An antibody Fv against a Paramecium HSF-type DNA-binding domain

The starting design was an antibody Fv set against a helix-and-loop surface of an HSF-type DNA-binding domain-containing protein from Paramecium. All structures and effects on binding described here came from a prediction model, not from laboratory tests.

Target sequence: MENGHSIPVFLTKLYTIVQGNQEQEILRFDESGRILVLADQERLQQYLLPEYFGHKNLPSFLRQLNMYGFKKRHNNGLLEFKHKYFRRDGKIIFESNQEKK

Starting design: VH: EVQLVESGGGLVQPGGSLRLSCAASGFSVDEGFLHWVRQSPGKGLEWVARISTEADLTRYADSVKGRFTISADTSKNTAYLQMNSLRAEDTAIYYCSRLRDTDYITEAYWGQGTLVTVSS VL: DIQMTQSPILLSASVGDRVTITCRASQDIRYMLAWYQQRTNGSPRLLIYSASNLESGVPSRFSGSRSGTDFTLTISSLQPEDIADYYCQQDLKTPYTFGAGTKVEIK

Modelled complex:
């Protein structure tokens, strides 16, 4: 039960995207479940940003990741993002991110 | 202060057309999503359409697809719902709404609604 | 389409009672669920978004929770002003869908 916690809409949608089967070719967790991999920037802008966030602006999406404490890096030609508390096994990450706000 | 004010409802015969307006203030209609939701006696609430002007994306309920068109005029900060080929089952109070579905929105907002009656 | 099954249809309770309303999604919607209140002749009012987030200005006696595809709205101590219809809504994907509603009344 997750009573009493306030989870930002951005993080709720981000979590939903990375756990959805269809979207993992675009945005997913790596094998460790700790790193968010942006596998297809063009399809993110064309399909996911419009549907989930109502815009096509990749810089805005990246700024929101940064605002919530995700650290960006480049690996094997892809952008990757890591947050201490944002993980595939989920629940603790949402609660910790909410507290930082 | 955020406000949404619907207008354009009225009585219309089946097969007729009507255009609803949603005048917004306190935010820009080109940010995030804007929705039309309708409510009829006995049916409760039914989502009708969504627009993102910035993303040039619209979505419709199956019951209205092909008959209704959602649009926005950013210069007037106003969204519209063009309703064609109206049917008796389209009779409802139509609400314009800013749902809490983006981080642009710090509170959800609903207009007062406008009544559309489709009767022969 | 994602079906939202809401229960009970009618809930009669006394002032001060703890009341619960449940909503079941026909498939996994994660946390993408909202609860609305609608008083007679009023527009819908958001109470809870993202399953458990309390909307600004909503009394703390309202809370929401999730267990899998089951969602619960709780009023910890029912007040006379809580007489209304209550609706759940999924906002995971279009078409967004609402539960059929729960009428809450004072016995």

Binder residues are marked HC (heavy chain) or LC (light chain) and numbered sequentially along each chain, not by an antibody scheme. Unmarked residues belong to the target.

The heavy chain's CDR-H1 and CDR-H2 covered P50 through H55, where a helix runs into a loop, and HC R50 and HC R59 formed salt bridges with E51. CDR-H3 reached V9, F10, K13 and Y68, while the light chain lay along the stretch from S6 to Q19. Each step was compared with the parent sequence, meaning the best design up to that point.

Step 1. HC S52→H replaced a CDR-H2 serine that lay against G54 and hydrogen-bonded to its backbone. In terms of predicted binding, this was a large step backward, and the substitution was dropped. No reliable pose emerged. Glycine lets a partner approach the backbone closely, and an imidazole ring probably needed more room than this spot offered.

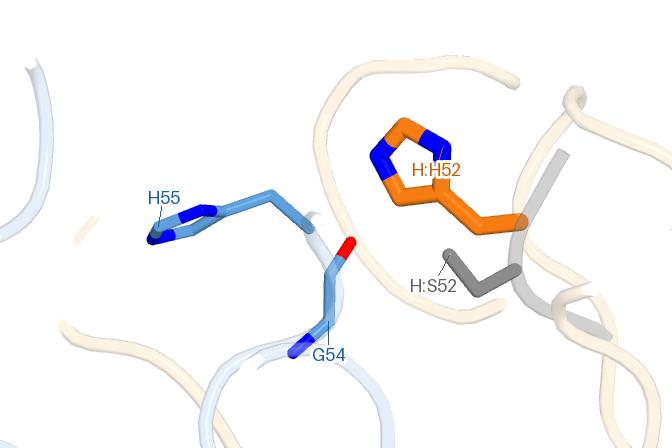
HC S52→H beside G54 and H55, with the old side chain gray, the new one orange and target residues blue. These views use one predicted model apiece and draw its polar contacts as dashes; the discussion ignores those that don't recur across predictions.

Step 2. HC A55→E and HC L57→F altered two CDR-H2 residues: the alanine touched P50, G54 and H55, and the leucine touched P50. According to the model, the pair likely diminished binding, so the parent stood. The pose shifted, with HC F57 spreading over P50 and G54 through K56 while HC E55 kept only H55. Despite new contacts elsewhere, HC F33 left Y52 and F53, and HC R50 lost its salt bridge. The added bulk may have displaced the heavy chain.

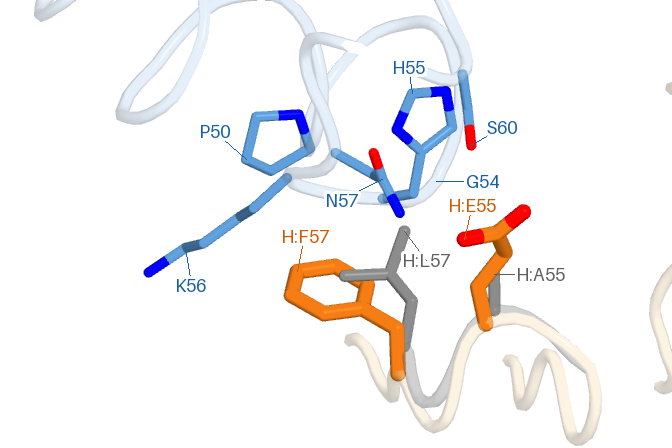
HC A55→E and HC L57→F near P50, G54, H55 and K56, with the old binder laid onto the new pose.

Step 3. LC S52→I and LC N53→R fell in CDR-L2, where the serine grazed G4 and H5, and the asparagine rested on S6 and hydrogen-bonded to the I7 backbone. Together they were predicted to disfavor binding and were discarded. LC I52 reached N3 and LC R53 still met S6, but the I7 bond disappeared. Arginine may have been too long to reproduce it, although neither substitution was isolated.

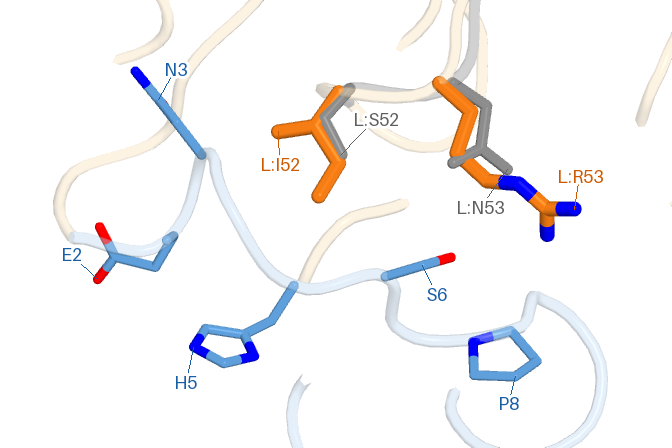
LC S52→I and LC N53→R near N3, H5 and S6, with the old binder laid onto the new pose.

Step 4. HC D101→E lengthened a CDR-H3 residue whose backbone hydrogen-bonded to K13. On assessment, the binder outperformed the parent sequence in predicted binding and took its place. The same backbone bond remained and no new contact appeared, so the contacts did not explain the gain. The longer acid may have sat more favorably near the lysine's positive charge.

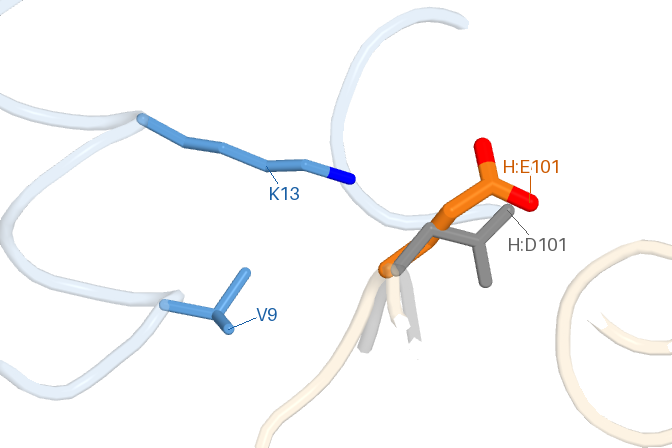
HC D101→E with V9 and K13.

Step 5. HC A55→N changed the alanine nestled against P50, G54 and H55, and HC R100→F changed a CDR-H3 arginine that only brushed V9. With these substitutions, the modelled binder held the target far less firmly, and neither was kept. The model found no dependable placement. Crowding at HC 55 was one possible cause, and exchanging a charge for an aromatic ring in CDR-H3 was another.

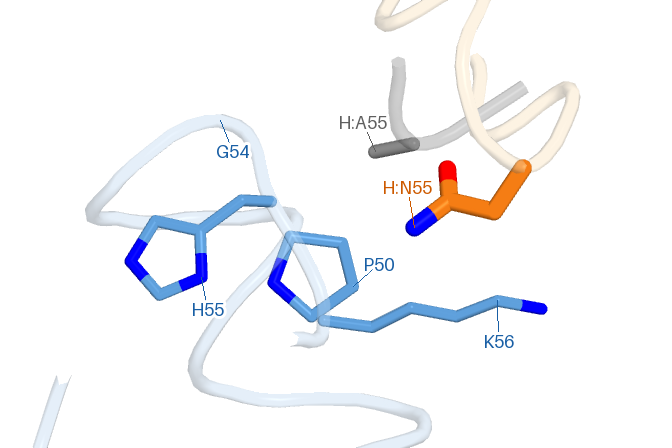
HC A55→N beside P50, G54, H55 and K56.

Step 6. HC T102→S removed a methyl group from a CDR-H3 residue in faint contact with V9 and F53. Compared with the parent sequence, it was predicted to preserve affinity, and the parent was retained. The serine still skimmed V9, suggesting that the methyl had contributed little.

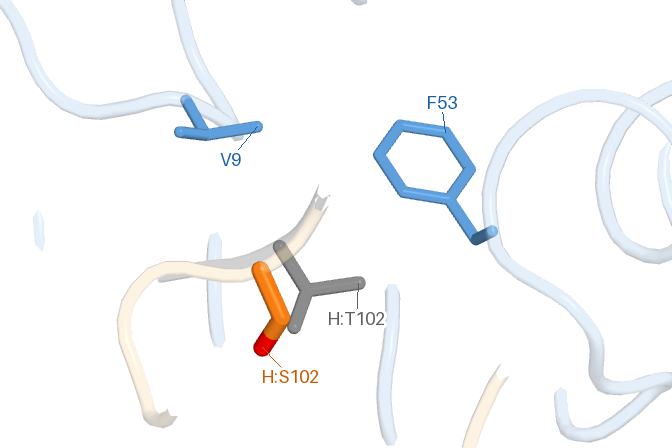
HC T102→S near V9 and F53.

Step 7. HC F33→V shrank the CDR-H1 ring lying on Y52, F53 and G54. HC D103→N neutralized a CDR-H3 aspartate that touched P8 and V9 and hydrogen-bonded to Y68 and the backbones of V9 and F10. For predicted binding, the pair was a major setback and was rejected. No credible pose remained. Valine covers less surface than phenylalanine, and an amide suits the exposed NH groups at the start of a helix less well than a carboxylate, so either could have been responsible.

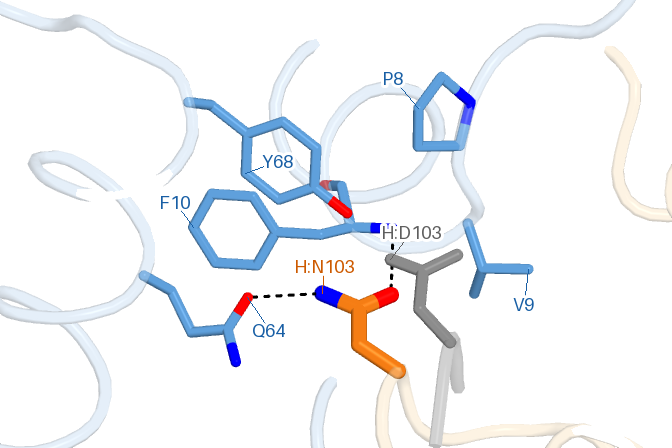
HC D103→N among P8, V9, F10 and Y68.

Step 8. HC F33→Y added a hydroxyl to the ring on Y52, F53 and G54, while LC L92→E put an acid in place of a CDR-L3 leucine resting on T16. The model indicated that binding likely fell sharply, and both were set aside. HC Y33 kept its packing and gained hydrogen bonds to the backbones of P50, E51 and G54, whereas LC E92 only grazed T16 and Y52. Lost nonpolar contact, or the cost of stripping water from the new polar groups, may have outweighed those bonds.

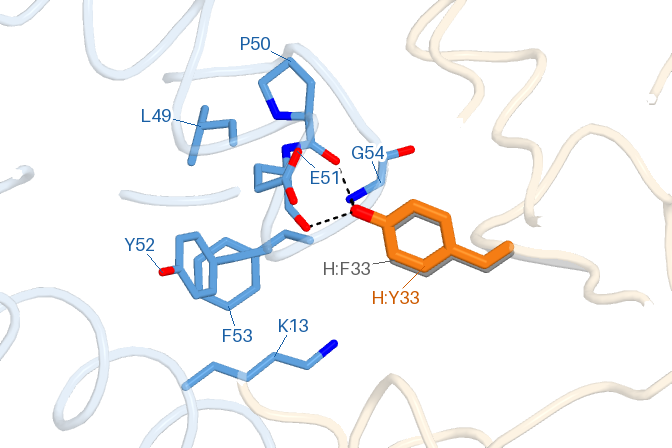
HC F33→Y beside P50, E51, Y52, F53 and G54.

Step 9. HC E101→R and HC D103→G removed two CDR-H3 acids, one bonded through its backbone to K13 and the other bonded to V9, F10 and Y68. These substitutions strongly disfavored binding in the prediction, leaving the parent in place. The complex could not be modelled with confidence. Arginine might have been repelled by K13, and glycine had no side chain to supply the aspartate's hydrogen bonds.

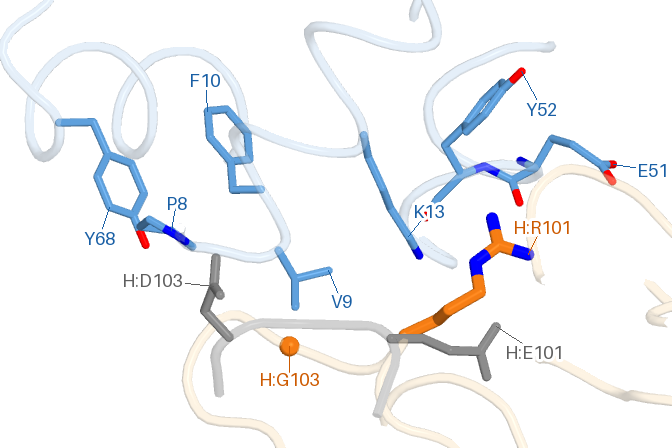
HC E101→R and HC D103→G near V9, F10, K13 and Y68, with the variant laid onto the earlier design's pose.

Step 10. HC A55→Q alone replaced the methyl group touching P50, G54 and H55. The resulting binder greatly underperformed the parent sequence in the model and was not taken further. The glutamine made no lasting target contact, and HC L57 lost a contact with E51. Together with the glutamate and asparagine variants, this suggested a snug site unsuited to larger polar side chains.

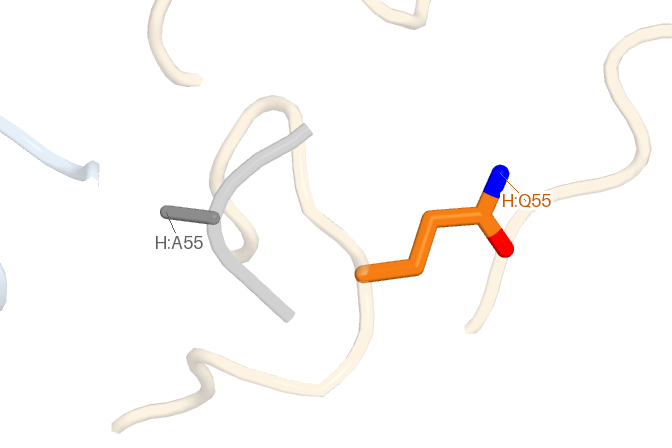
HC A55→Q, with the old binder laid onto the new pose and no target residue near enough to draw.

Step 11. HC A55→Q, again replacing the alanine on P50, G54 and H55, was combined with LC N53→D at the asparagine that met S6 and I7. The binder was predicted to hold the target less firmly, so the parent continued. In a shifted pose, HC Q55 stayed out of steady contact, and LC D53 touched H5 without bonding to I7. HC F33 left Y52 and F53, and HC R50 traded its salt bridge for a bond to the P50 backbone. New HC L57 contacts with G54 and H55 may explain why the loss was smaller than with glutamine alone.

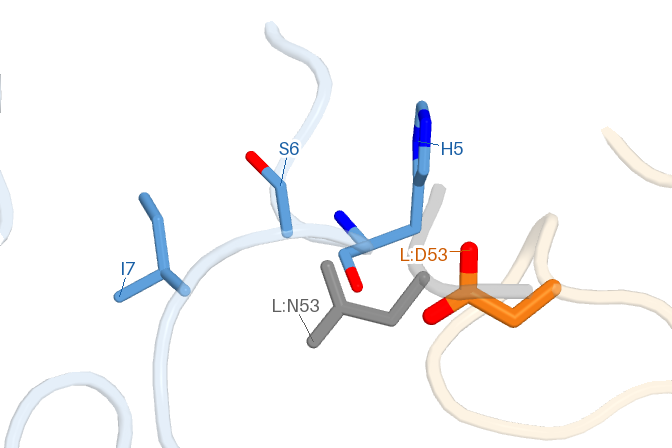
LC N53→D near H5, S6 and I7.

Step 12. LC R30→Y replaced a CDR-L1 arginine that lay against Q19 and hydrogen-bonded to it, and LC D91→N changed a CDR-L3 residue with no stable target contact. Relative to the parent sequence, the pair was predicted to enhance affinity, and both were carried forward. LC Y30 lay across Y15, T16 and Q19, LC N91 remained out of contact, and HC E101 gained a salt bridge with K13. A broad ring plausibly suited this helix face, though removing the acid could also have helped indirectly.

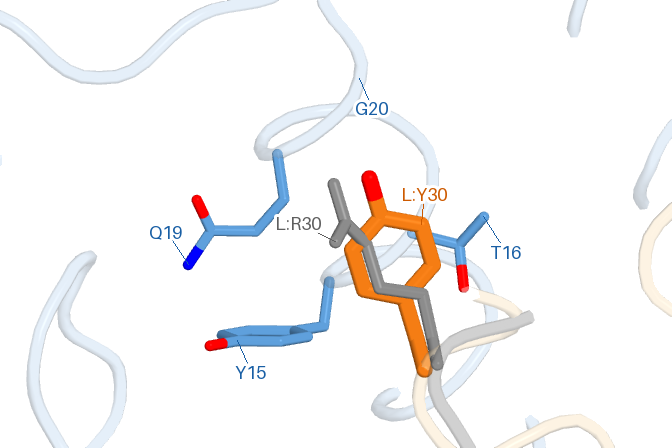
LC R30→Y beside Y15, T16, Q19 and G20.

Step 13. HC S52→K replaced the serine bonded to the G54 backbone, and LC L54→R changed a CDR-L2 residue with no regular target contact. In predicted binding, this fell behind the parent sequence and was abandoned. LC R54 made no steady contact, while HC K52 touched G54 but bonded to the E51 backbone instead. HC R50 lost its own bond to that backbone, HC F33 left Y52, and HC A55 left H55. Like histidine, lysine was probably too large here.

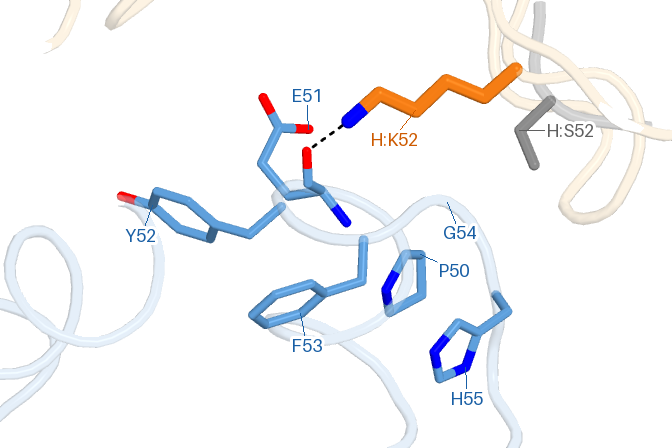
HC S52→K beside P50, E51, Y52, G54 and H55.

Step 14. HC T102→S, at the threonine skimming V9, was paired with LC L92→V, at the leucine on T16. By the model's account, the pair likely enhanced binding, and it became the parent sequence. Both residues kept those contacts, while the salt bridge between HC E101 and K13 disappeared. Since the serine alone had been neutral in an earlier parent, valine was the likelier contributor, although the contacts did not show why.

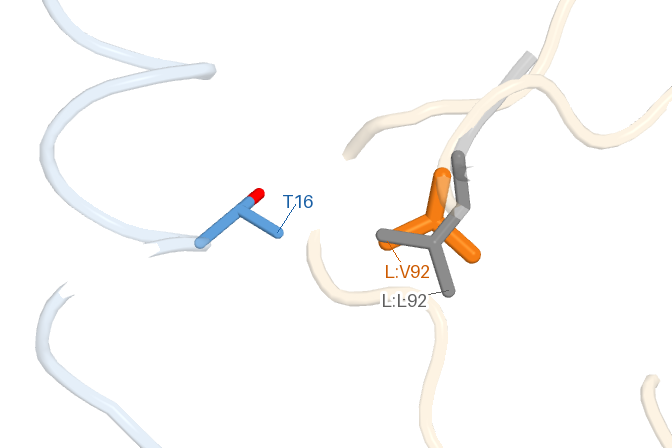
LC L92→V beside T16.

Step 15. LC N53→L exchanged the amide that touched S6 and bonded to the I7 backbone for a hydrocarbon of similar size. This CDR-L2 substitution disfavored modelled binding and was not adopted. Leucine made only glancing contact with H5, S6 and I7. The arginine, aspartate and leucine variants had all lost the I7 bond, suggesting a need for a short, neutral hydrogen-bonding group.

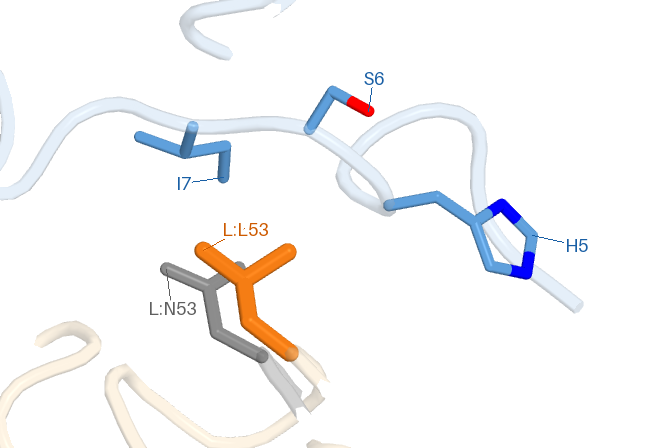
LC N53→L near H5, S6 and I7.

Step 16. HC R50→Y replaced the CDR-H2 arginine that held E51 by a salt bridge and a backbone bond. LC Y31→P replaced a CDR-L1 ring touching I7, T12, Y15 and I92. When assessed, the binder fell far below the parent sequence in predicted binding, and both were discarded. HC Y50 hardly reached E51, HC R59 also lost its salt bridge, and LC P31 kept only T12 and Y15. LC M32 gained T16 as LC V92 lost it. Both the missing charge pairs and the reduced aromatic cover probably mattered.

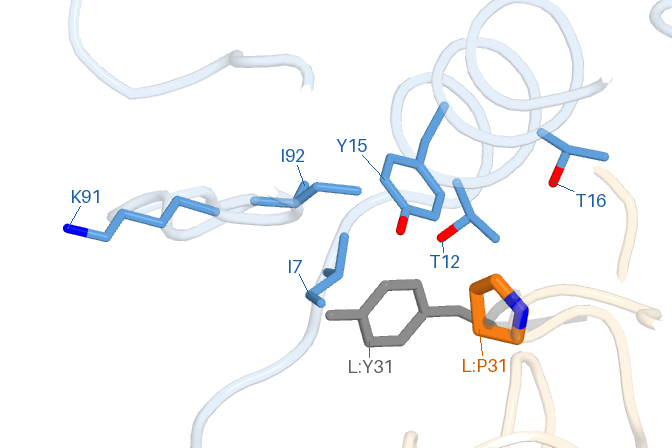
LC Y31→P near I7, T12, Y15 and I92.

The best design came from step 14 and carried HC D101→E, HC T102→S, LC R30→Y, LC D91→N and LC L92→V. It was predicted to bind far better than the start, with a confidently modelled interface.

Final design: VH: EVQLVESGGGLVQPGGSLRLSCAASGFSVDEGFLHWVRQSPGKGLEWVARISTEADLTRYADSVKGRFTISADTSKNTAYLQMNSLRAEDTAIYYCSRLRESDYITEAYWGQGTLVTVSS VL: DIQMTQSPILLSASVGDRVTITCRASQDIYYMLAWYQQRTNGSPRLLIYSASNLESGVPSRFSGSRSGTDFTLTISSLQPEDIADYYCQQNVKTPYTFGAGTKVEIK

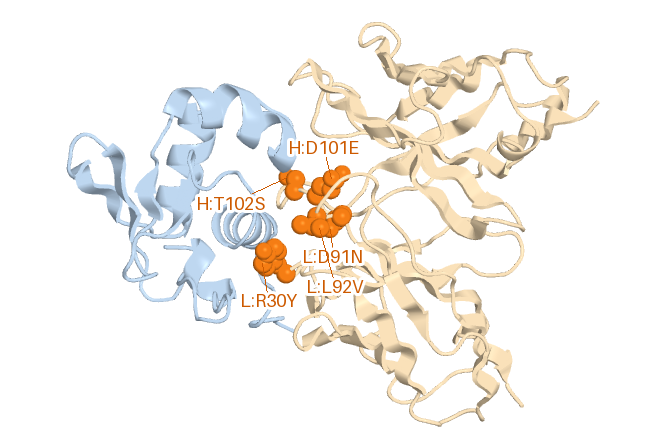
The final complex, with the target pale blue, the binder pale orange and side chains that differ from the start as orange spheres.

Around P50 through H55, the predictions favored small residues at HC S52 and HC A55, an aromatic ring at HC F33, and positive charges facing E51 at HC R50 and HC R59. Along the helix beginning at V9, they favored HC D103 bonding to the backbone and HC E101 near K13. The best design also covered T12 through Q19 with aromatic and nonpolar side chains at LC Y30, LC Y31, LC M32 and LC V92, and met the I7 backbone with the amide of LC N53. Several of these preferences rested on paired substitutions and were correspondingly less certain. The predictions argued against bulk at HC 52 and HC 55, against giving up the I7 bond, and against adding contacts at the expense of the hold on E51, Y52 and F53.